Engineer: The target is Cpp29 from Campylobacter: MLGTRFELDEEKILRENEYDLEDIYAKIEELATKRAGLTKVSKNHYEFRGEKNAQAHLGILVFNCLKHCDWFAKNVKTWEWLGDSNDENYVGDLIALFKKDKENVIWQ

The starting antibody Fv, numbered sequentially along each chain, is: VH: EVQLLESGGGLVQPGGSLRLSCAASGFTLSSYSMSWVRQAPGKGLEWVSTILDVGDMSYDAESVKGRFTISRDNSKNTLYLQMNSLRAEDTAVYYCAKQPVYDDGSSGYYYEFPWGQGTLVTVSS VL: QSALTQPRSVSGSPGQSVTISCTGTRSDVGRLLFVSWYQQHPGKAPKVIIYDVSKRPSGVPDRFSGSKSGNTASLTISGLQAEDEADYYCSAVTNDGDLFGGGTKVTVL

Computed backbone of the complex, before any changes:
Amino acid sequence: MLGTRFELDEEKILRENEYDLEDIYAKIEELATKRAGLTKVSKNHYEFRGEKNAQAHLGILVFNCLKHCDWFAKNVKTWEWLGDSNDENYVGDLIALFKKDKENVIWQ
Amino acid sequence: EVQLLESGGGLVQPGGSLRLSCAASGFTLSSYSMSWVRQAPGKGLEWVSTILDVGDMSYDAESVKGRFTISRDNSKNTLYLQMNSLRAEDTAVYYCAKQPVYDDGSSGYYYEFPWGQGTLVTVSS
Amino acid sequence: QSALTQPRSVSGSPGQSVTISCTGTRSDVGRLLFVSWYQQHPGKAPKVIIYDVSKRPSGVPDRFSGSKSGNTASLTISGLQAEDEADYYCSAVTNDGDLFGGGTKVTVL
Repeated sequence: MLGTRFELDEEKILRENEYDLEDIYAKIEELATKRAGLTKVSKNHYEFRGEKNAQAHLGILVFNCLKHCDWFAKNVKTWEWLGDSNDENYVGDLIALFKKDKENVIWQ
Repeated sequence: EVQLLESGGGLVQPGGSLRLSCAASGFTLSSYSMSWVRQAPGKGLEWVSTILDVGDMSYDAESVKGRFTISRDNSKNTLYLQMNSLRAEDTAVYYCAKQPVYDDGSSGYYYEFPWGQGTLVTVSS
Repeated sequence: QSALTQPRSVSGSPGQSVTISCTGTRSDVGRLLFVSWYQQHPGKAPKVIIYDVSKRPSGVPDRFSGSKSGNTASLTISGLQAEDEADYYCSAVTNDGDLFGGGTKVTVL
């Protein structure tokens, strides 16, 4: 089953006090459900899984939404893509992927 | 300055194959979700296939599934569409396009959503 | 047949407003996600004029506006001008993939 998971730098978020931590989690869930069409399948704030047409919906959350959110990029510690058409146990490092793009100032 | 340029179209018989190319300039193609969209003469736009930024993951329109394969070559900054088992109804201008993104203004980043000029594929006996 | 339904044509006089609807009509289409609108003049490639339901790219006039209510998205062109005469397509992510509507021809009278 395809998915994505992340860990926020909660200590940084609380220390800097630019954003309320629960507001960040609520925004991520809004993007995941309303914009990307994913269903929350657990109470876990840190992991989202796709069902039917999972590549499209997870692609929207990861590549069309969160990748372009400065508030997410500067506060995420780990961010992984889960699963591959050839290996359901595949884990890809999304932060490393996005840092390779020199044009994307958000992730530099 | 951001541009997409399609090529590889032409005349082919039913059952034949073609490979379309889409050369990107002004941005790193592999860092974005990219799509092929086609338009039959006098008809509307029809989505064909999308490739994601990670793991060469892709998804296809039902009408082309199993016959067309989207791919990319990062060293050439080029997107491809391998079309096999072509049918008359595949006759169209084929465009490559960079997918639109969510923009809440937080990034300060300017987004461009280029489409290429298209390349014509004609499938005819 | 397109799973996203648009009217075939709309028309208006210069200065008027026109609205184009885009509706998911099949139950298996699901929700319309990440709605975008494209303008296409004859012989030209499509151009994004609205993305993420209501956002305009740089250089698109503010007389173009987008909205969504339920399973229907709308594009409104206010202050209609001759250069707005074109075909317009909606696109959305659906349970069936990245679908386009059938297109709407806008005629400026």

Analyst: All structures and binding changes here are computed predictions, not laboratory measurements.

Engineer: In CDR-L1, light Leu33 rests against target Gly37 and His57. What does L33Y do?

Analyst: It comes out ahead in the prediction and becomes the running best. Tyrosine keeps both contacts and adds target Lys34 and Ala36, so its broad ring probably covers this patch more fully.

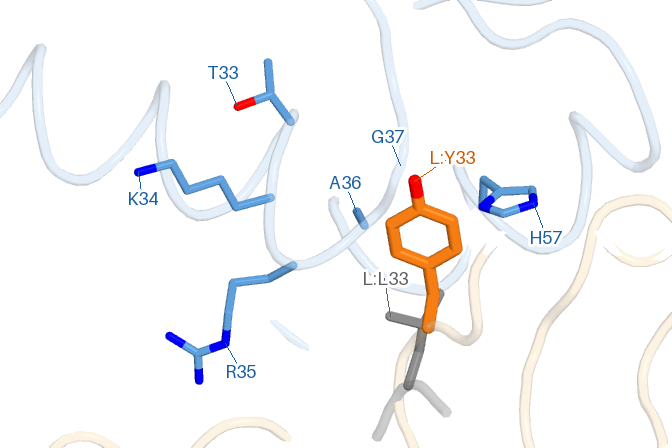
Light L33Y near target Lys34, Ala36, Gly37 and His57, with the old side chain gray, the new orange and target residues blue. The close-ups each come from a single predicted structure, whose polar contacts are dashed; the discussion ignores those that don't recur across predictions.

Engineer: What about heavy S31N and V54M with light D52Y? The old residues, in order, hydrogen-bond to target Lys67 and Asp101, touch target Phe63 and Trp81, and form a salt bridge with target Arg35.

Analyst: Predicted binding is greatly reduced. The antibody has no reliable placement, so contacts cannot single out a cause.

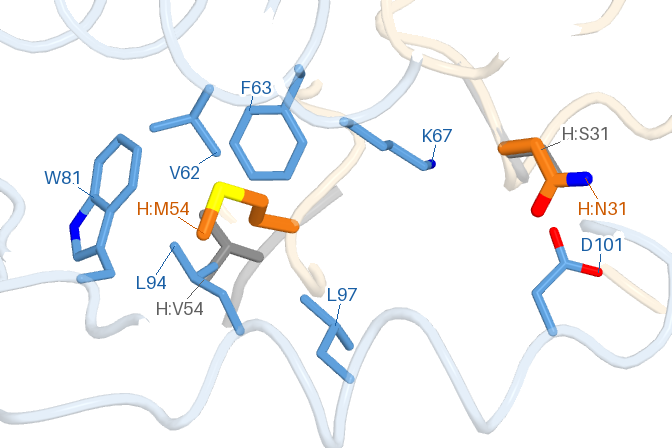
Heavy V54M and S31N, overlaid on the earlier pose, near target Phe63, Lys67, Trp81 and Asp101.

Engineer: Take heavy V101D with light Y33L and V93I. Heavy Val101, in CDR-H3, touches target Asn64 and His68; light Tyr33 covers its patch; light Val93, in CDR-L3, meets target Ala56, His57 and Ile60.

Analyst: This mutant falls far behind in the prediction. Aspartate hydrogen-bonds to target Asn64, but leucine loses target Lys34 and Gly37, and isoleucine loses target His57. Thinner packing may outweigh the new bond.

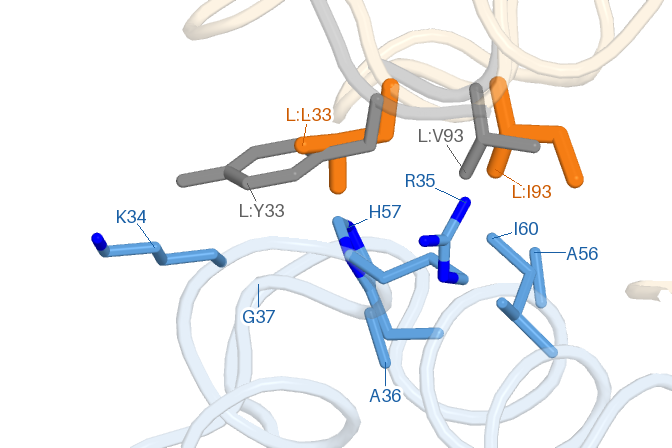
Light Y33L and V93I near target Lys34, Gly37, His57 and Ile60.

Engineer: And heavy T28S and P100D with light Y33S and F34L? Besides light Tyr33's patch, that involves heavy Thr28's hydrogen bond to target Glu103, heavy Pro100's backbone bond to target Asn64, and light Phe34's contact with target Ile60.

Analyst: The modelled interface deteriorates sharply. The pose moves and both serines only graze the target, while the other two positions keep their contacts. Losing the tyrosine ring plausibly contributes.

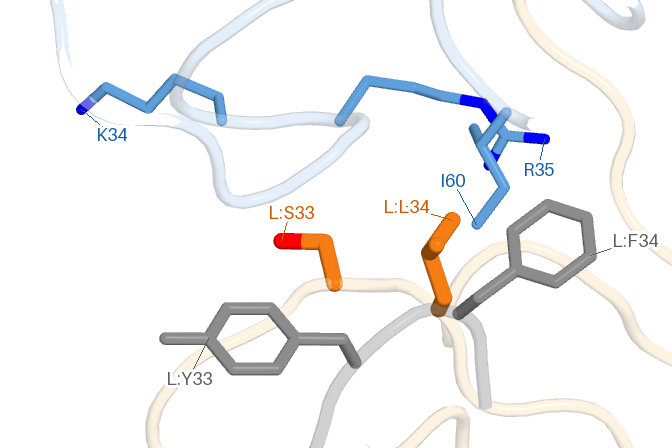
Light Y33S and F34L near target Lys34, Arg35 and Ile60, with the old binder overlaid on the new pose.

Engineer: Suppose we combine heavy L52S with light D52P, V93N and G97A. Heavy Leu52 lies against target Phe63 and Trp81, light Asp52 pairs with target Arg35, light Val93 meets target Ala56, His57 and Ile60, and light Gly97 brushes target Asn53.

Analyst: That is a far poorer predicted binder, with no dependable pose. Making two hydrophobic contacts polar could be costly, but no change is isolated.

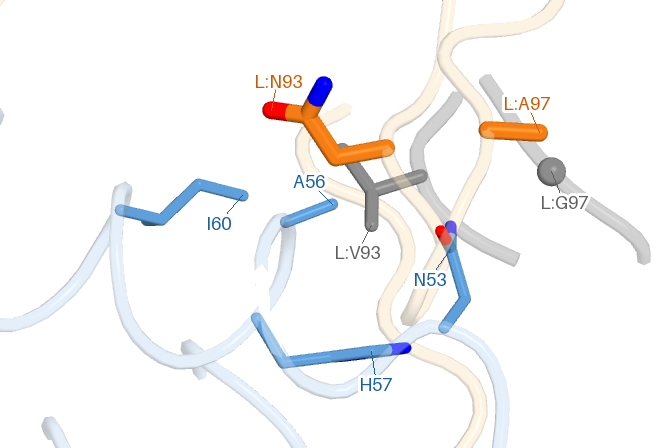
Light V93N and G97A, overlaid on the earlier pose, near target Asn53, Ala56, His57 and Ile60.

Engineer: Heavy Ser107, in CDR-H3, only skims target His68 and Ile106. How does S107F fare?

Analyst: Predicted binding is essentially unchanged, and the change is not kept. The ring finds no consistent partner, suggesting this position lies at the interface's edge.

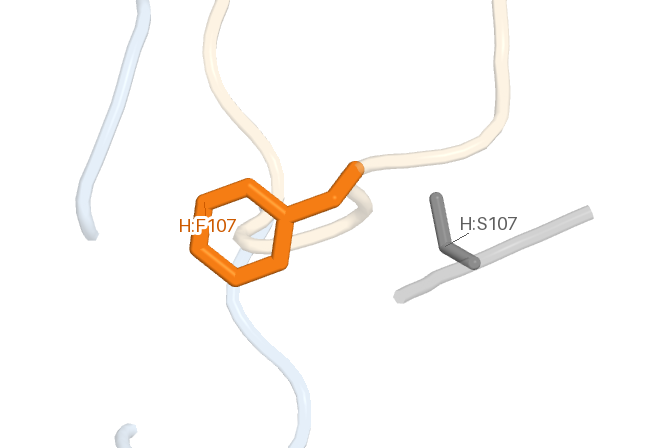
Heavy S107F, with the old binder overlaid on the new pose and no target residue close enough to draw.

Engineer: What happens with light D52L alone, replacing the CDR-L2 aspartate paired with target Arg35?

Analyst: It is predicted to be harmless but no better, so aspartate stays. Leucine touches target Cys65, and a backbone hydrogen bond to target Arg35 appears. These may offset the lost salt bridge.

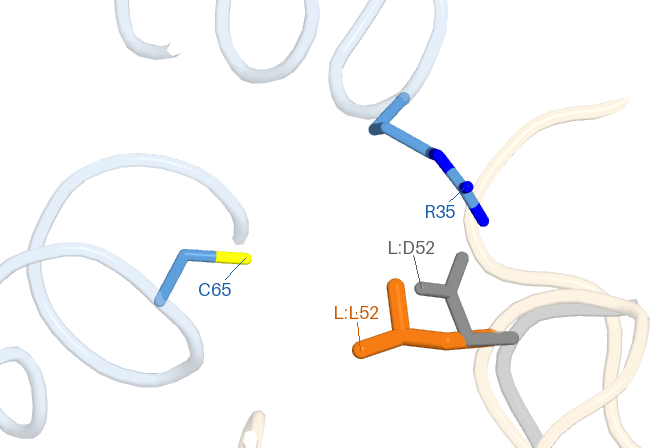
Light D52L near target Arg35 and Cys65.

Engineer: Heavy Pro100 bonds through its backbone to target Asn64. What about P100I?

Analyst: Predicted binding drops steeply. Isoleucine hardly reaches target Asn64, heavy Tyr102 loses target Cys69, and heavy Asp104 loses its hydrogen bond to target Trp71. Proline's rigid ring probably shapes CDR-H3 for its neighbours.

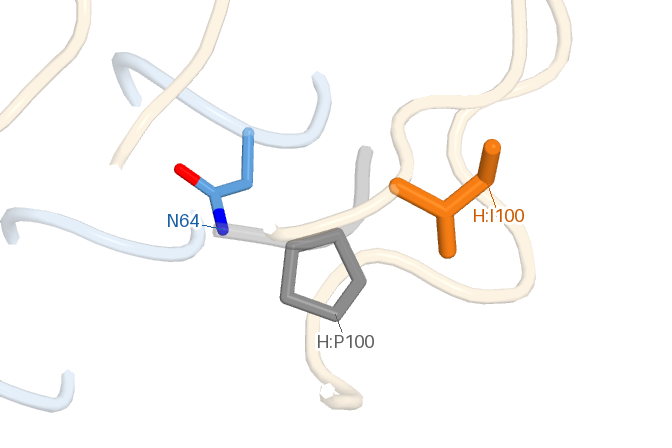
Heavy P100I near target Asn64.

Engineer: Consider heavy S33G, Y102R and D104T with light V93N. Heavy Ser33 grazes target Phe63 and Asn64. Heavy Tyr102 sits against target Leu31, Cys65 and Cys69 and shares a backbone bond with target Asn64. Heavy Asp104 bonds to target Trp71, and light Val93 meets target Ala56, His57 and Ile60.

Analyst: The set is predicted to be very harmful, leaving no trustworthy pose. Arginine may suit the tyrosine's largely nonpolar site poorly, though any of the changes could be responsible.

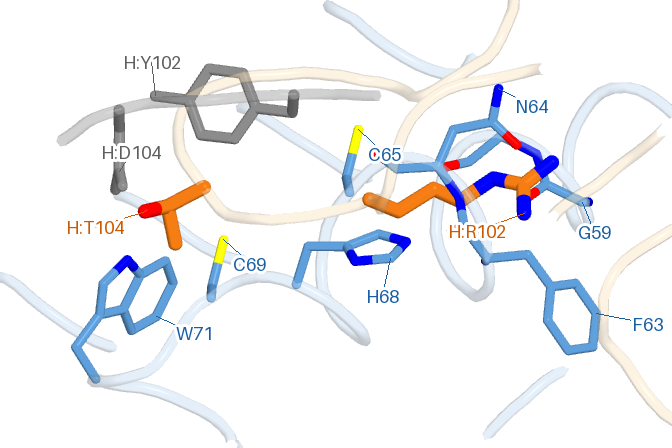
Heavy Y102R and D104T, overlaid on the earlier pose, near target Asn64, Cys65, Cys69 and Trp71.

Engineer: Light Gly97, in CDR-L3, makes glancing contact with target Asn53. What does G97L do?

Analyst: It comes out behind in the prediction. Leucine gains nothing, and light Asn95 loses its contact with target Lys52. The loop may need glycine's small size or flexibility.

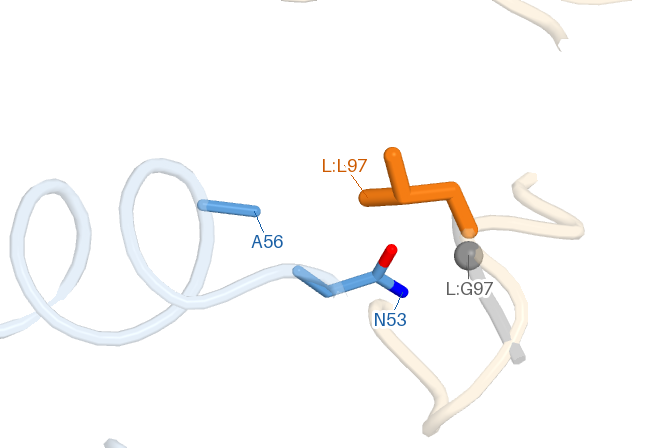
Light G97L near target Asn53 and Ala56.

Engineer: How about heavy V54M and V101S with light Y33Q and D52Q? The old residues meet, respectively, target Phe63 and Trp81, target Asn64 and His68, the target patch around Gly37, and target Arg35.

Analyst: Predicted binding is much reduced, and the pose is displaced. Methionine adds target Tyr90 and Leu97, but the serine and both glutamines make only faint contact. Those losses likely outweigh the gain.

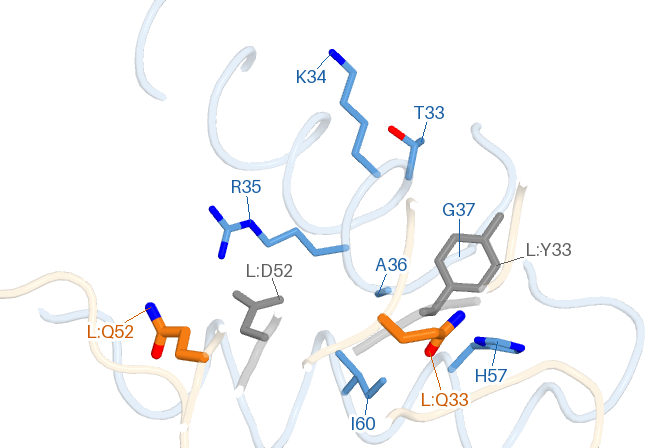
Light Y33Q and D52Q near target Lys34, Arg35 and His57.

Engineer: Now take heavy L52M and Y102F with light F34E. Heavy Leu52 touches target Phe63 and Trp81; heavy Tyr102, target Leu31, Cys65 and Cys69; light Phe34, target Ile60.

Analyst: The modelled interface improves, making this the running best. Methionine touches target Gly59 and Phe63, phenylalanine meets target Arg35 and keeps the backbone bond to target Asn64, and glutamate still touches target Ile60. Heavy Pro100's backbone bond disappears, so it seems dispensable. These contacts don't readily explain the gain.

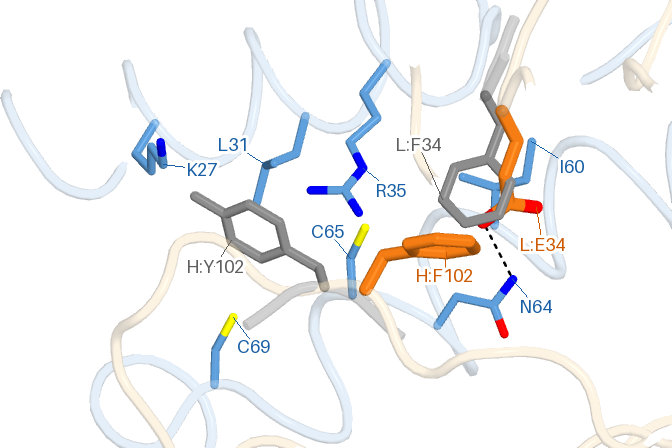
Heavy Y102F and light F34E near target Leu31, Arg35, Ile60 and Asn64.

Engineer: Heavy Ser107 now hydrogen-bonds to the backbone of target His68. And S107N?

Analyst: The mutant comes out about level in the prediction, so serine stays. Asparagine makes no lasting contact, again suggesting this position contributes little.

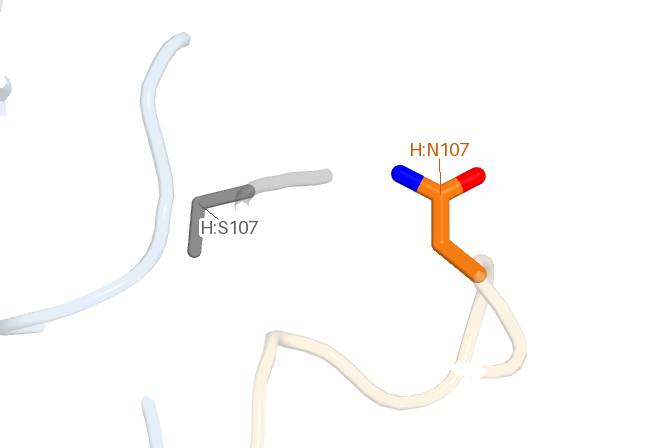
Heavy S107N, with the old binder overlaid on the new pose and no target residue close enough to draw.

Engineer: Light Glu34 lies against target Ile60. What if we reverse it with E34F?

Analyst: That gives a poorer predicted binder, so glutamate stays. Phenylalanine also touches target Ile60, and CDR-H3 gains contacts, but CDR-L3 loses its hold on target Lys52 and Asn53. Glutamate therefore appears to help in its own right, perhaps through its charge near target Arg35.

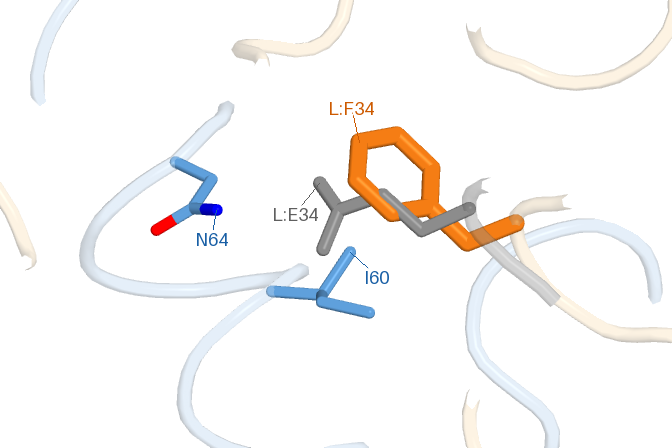
Light E34F near target Ile60 and Asn64.

Engineer: What of heavy D53E, V101L and F102Y with light D98N? Heavy Asp53 touches target Phe63 and pairs with target Lys67, heavy Val101 touches target His68, heavy Phe102 meets target Arg35 and Asn64, and light Asp98 hydrogen-bonds to target Asn53.

Analyst: Predicted binding is improved, and the mutant becomes the running best. Glutamate, leucine and asparagine preserve those interactions. Tyrosine regains target Leu31, Cys65 and Cys69 and hydrogen-bonds to target Lys27, while heavy Met52 and Val54 reach target Trp81. Fuller packing may explain it, but the credit cannot be divided.

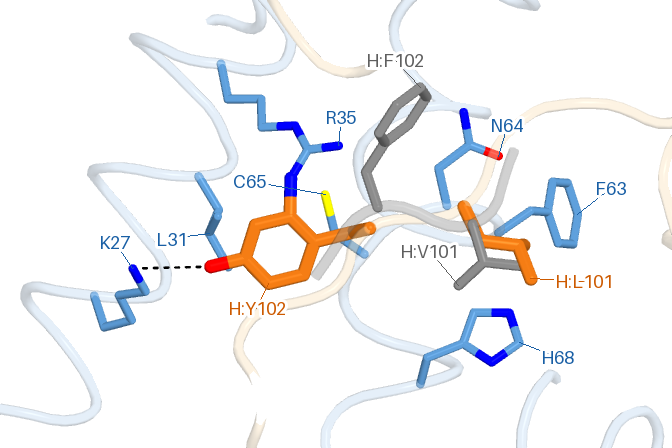
Heavy F102Y and V101L near target Lys27, Leu31, Cys65 and His68.

Engineer: Light Thr94, in CDR-L3, has a backbone bond to target Asn53. What does T94R do?

Analyst: It is predicted to be strongly harmful. The bond vanishes, arginine merely brushes target Ile60, and light Asn95 loses target Lys52 and His57. The long, charged side chain probably unsettles the loop.

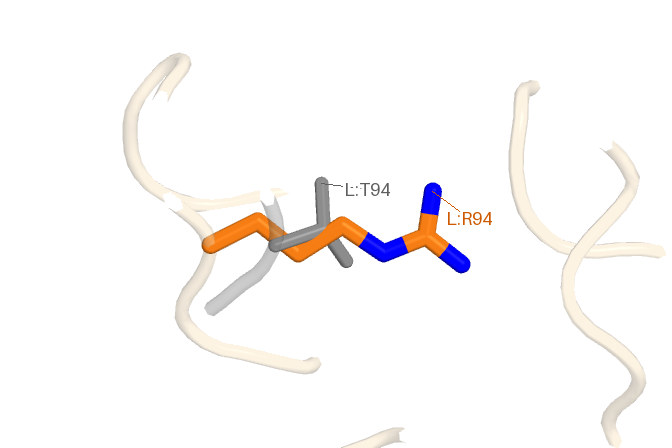
Light T94R, with the old binder overlaid on the new pose and no target residue close enough to draw.

Engineer: Which design is best overall?

Analyst: The one carrying heavy L52M, D53E and V101L with light L33Y, F34E and D98N. It is a far better predicted binder than the start, with a confidently modelled interface: VH: EVQLLESGGGLVQPGGSLRLSCAASGFTLSSYSMSWVRQAPGKGLEWVSTIMEVGDMSYDAESVKGRFTISRDNSKNTLYLQMNSLRAEDTAVYYCAKQPLYDDGSSGYYYEFPWGQGTLVTVSS VL: QSALTQPRSVSGSPGQSVTISCTGTRSDVGRLYEVSWYQQHPGKAPKVIIYDVSKRPSGVPDRFSGSKSGNTASLTISGLQAEDEADYYCSAVTNDGNLFGGGTKVTVL

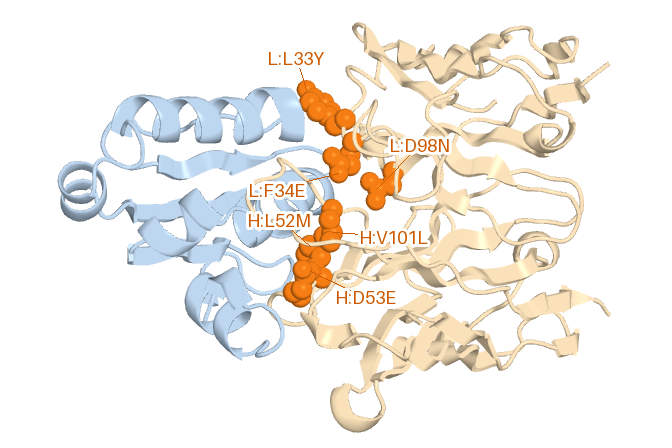
The final complex, with the target pale blue, the binder pale orange and side chains differing from the start as orange spheres.

Engineer: So what does this target want from a binder?

Analyst: The predictions favor tyrosine at light 33, covering target Gly37 and His57, and glutamate at light 34, which in the final model pairs with target Arg35 and hydrogen-bonds to target Asn64. They also favor keeping heavy Pro100, light Thr94 and light Gly97, probably for loop shape.

With less certainty, since these positions change only in groups, they favor hydrophobic side chains at heavy 52 and 54 against target Phe63 and Trp81, at heavy 101 against target His68, and at light 93 against target Ile60. The same goes for an acid at heavy 53 facing target Lys67 and an aromatic ring at heavy 102.

Heavy 107 tolerates both substitutions tried, and light 52 accepts leucine. The predictions argue against bulky replacements at light 94 and 97, removing heavy Pro100, and trading several packing residues for polar ones at once.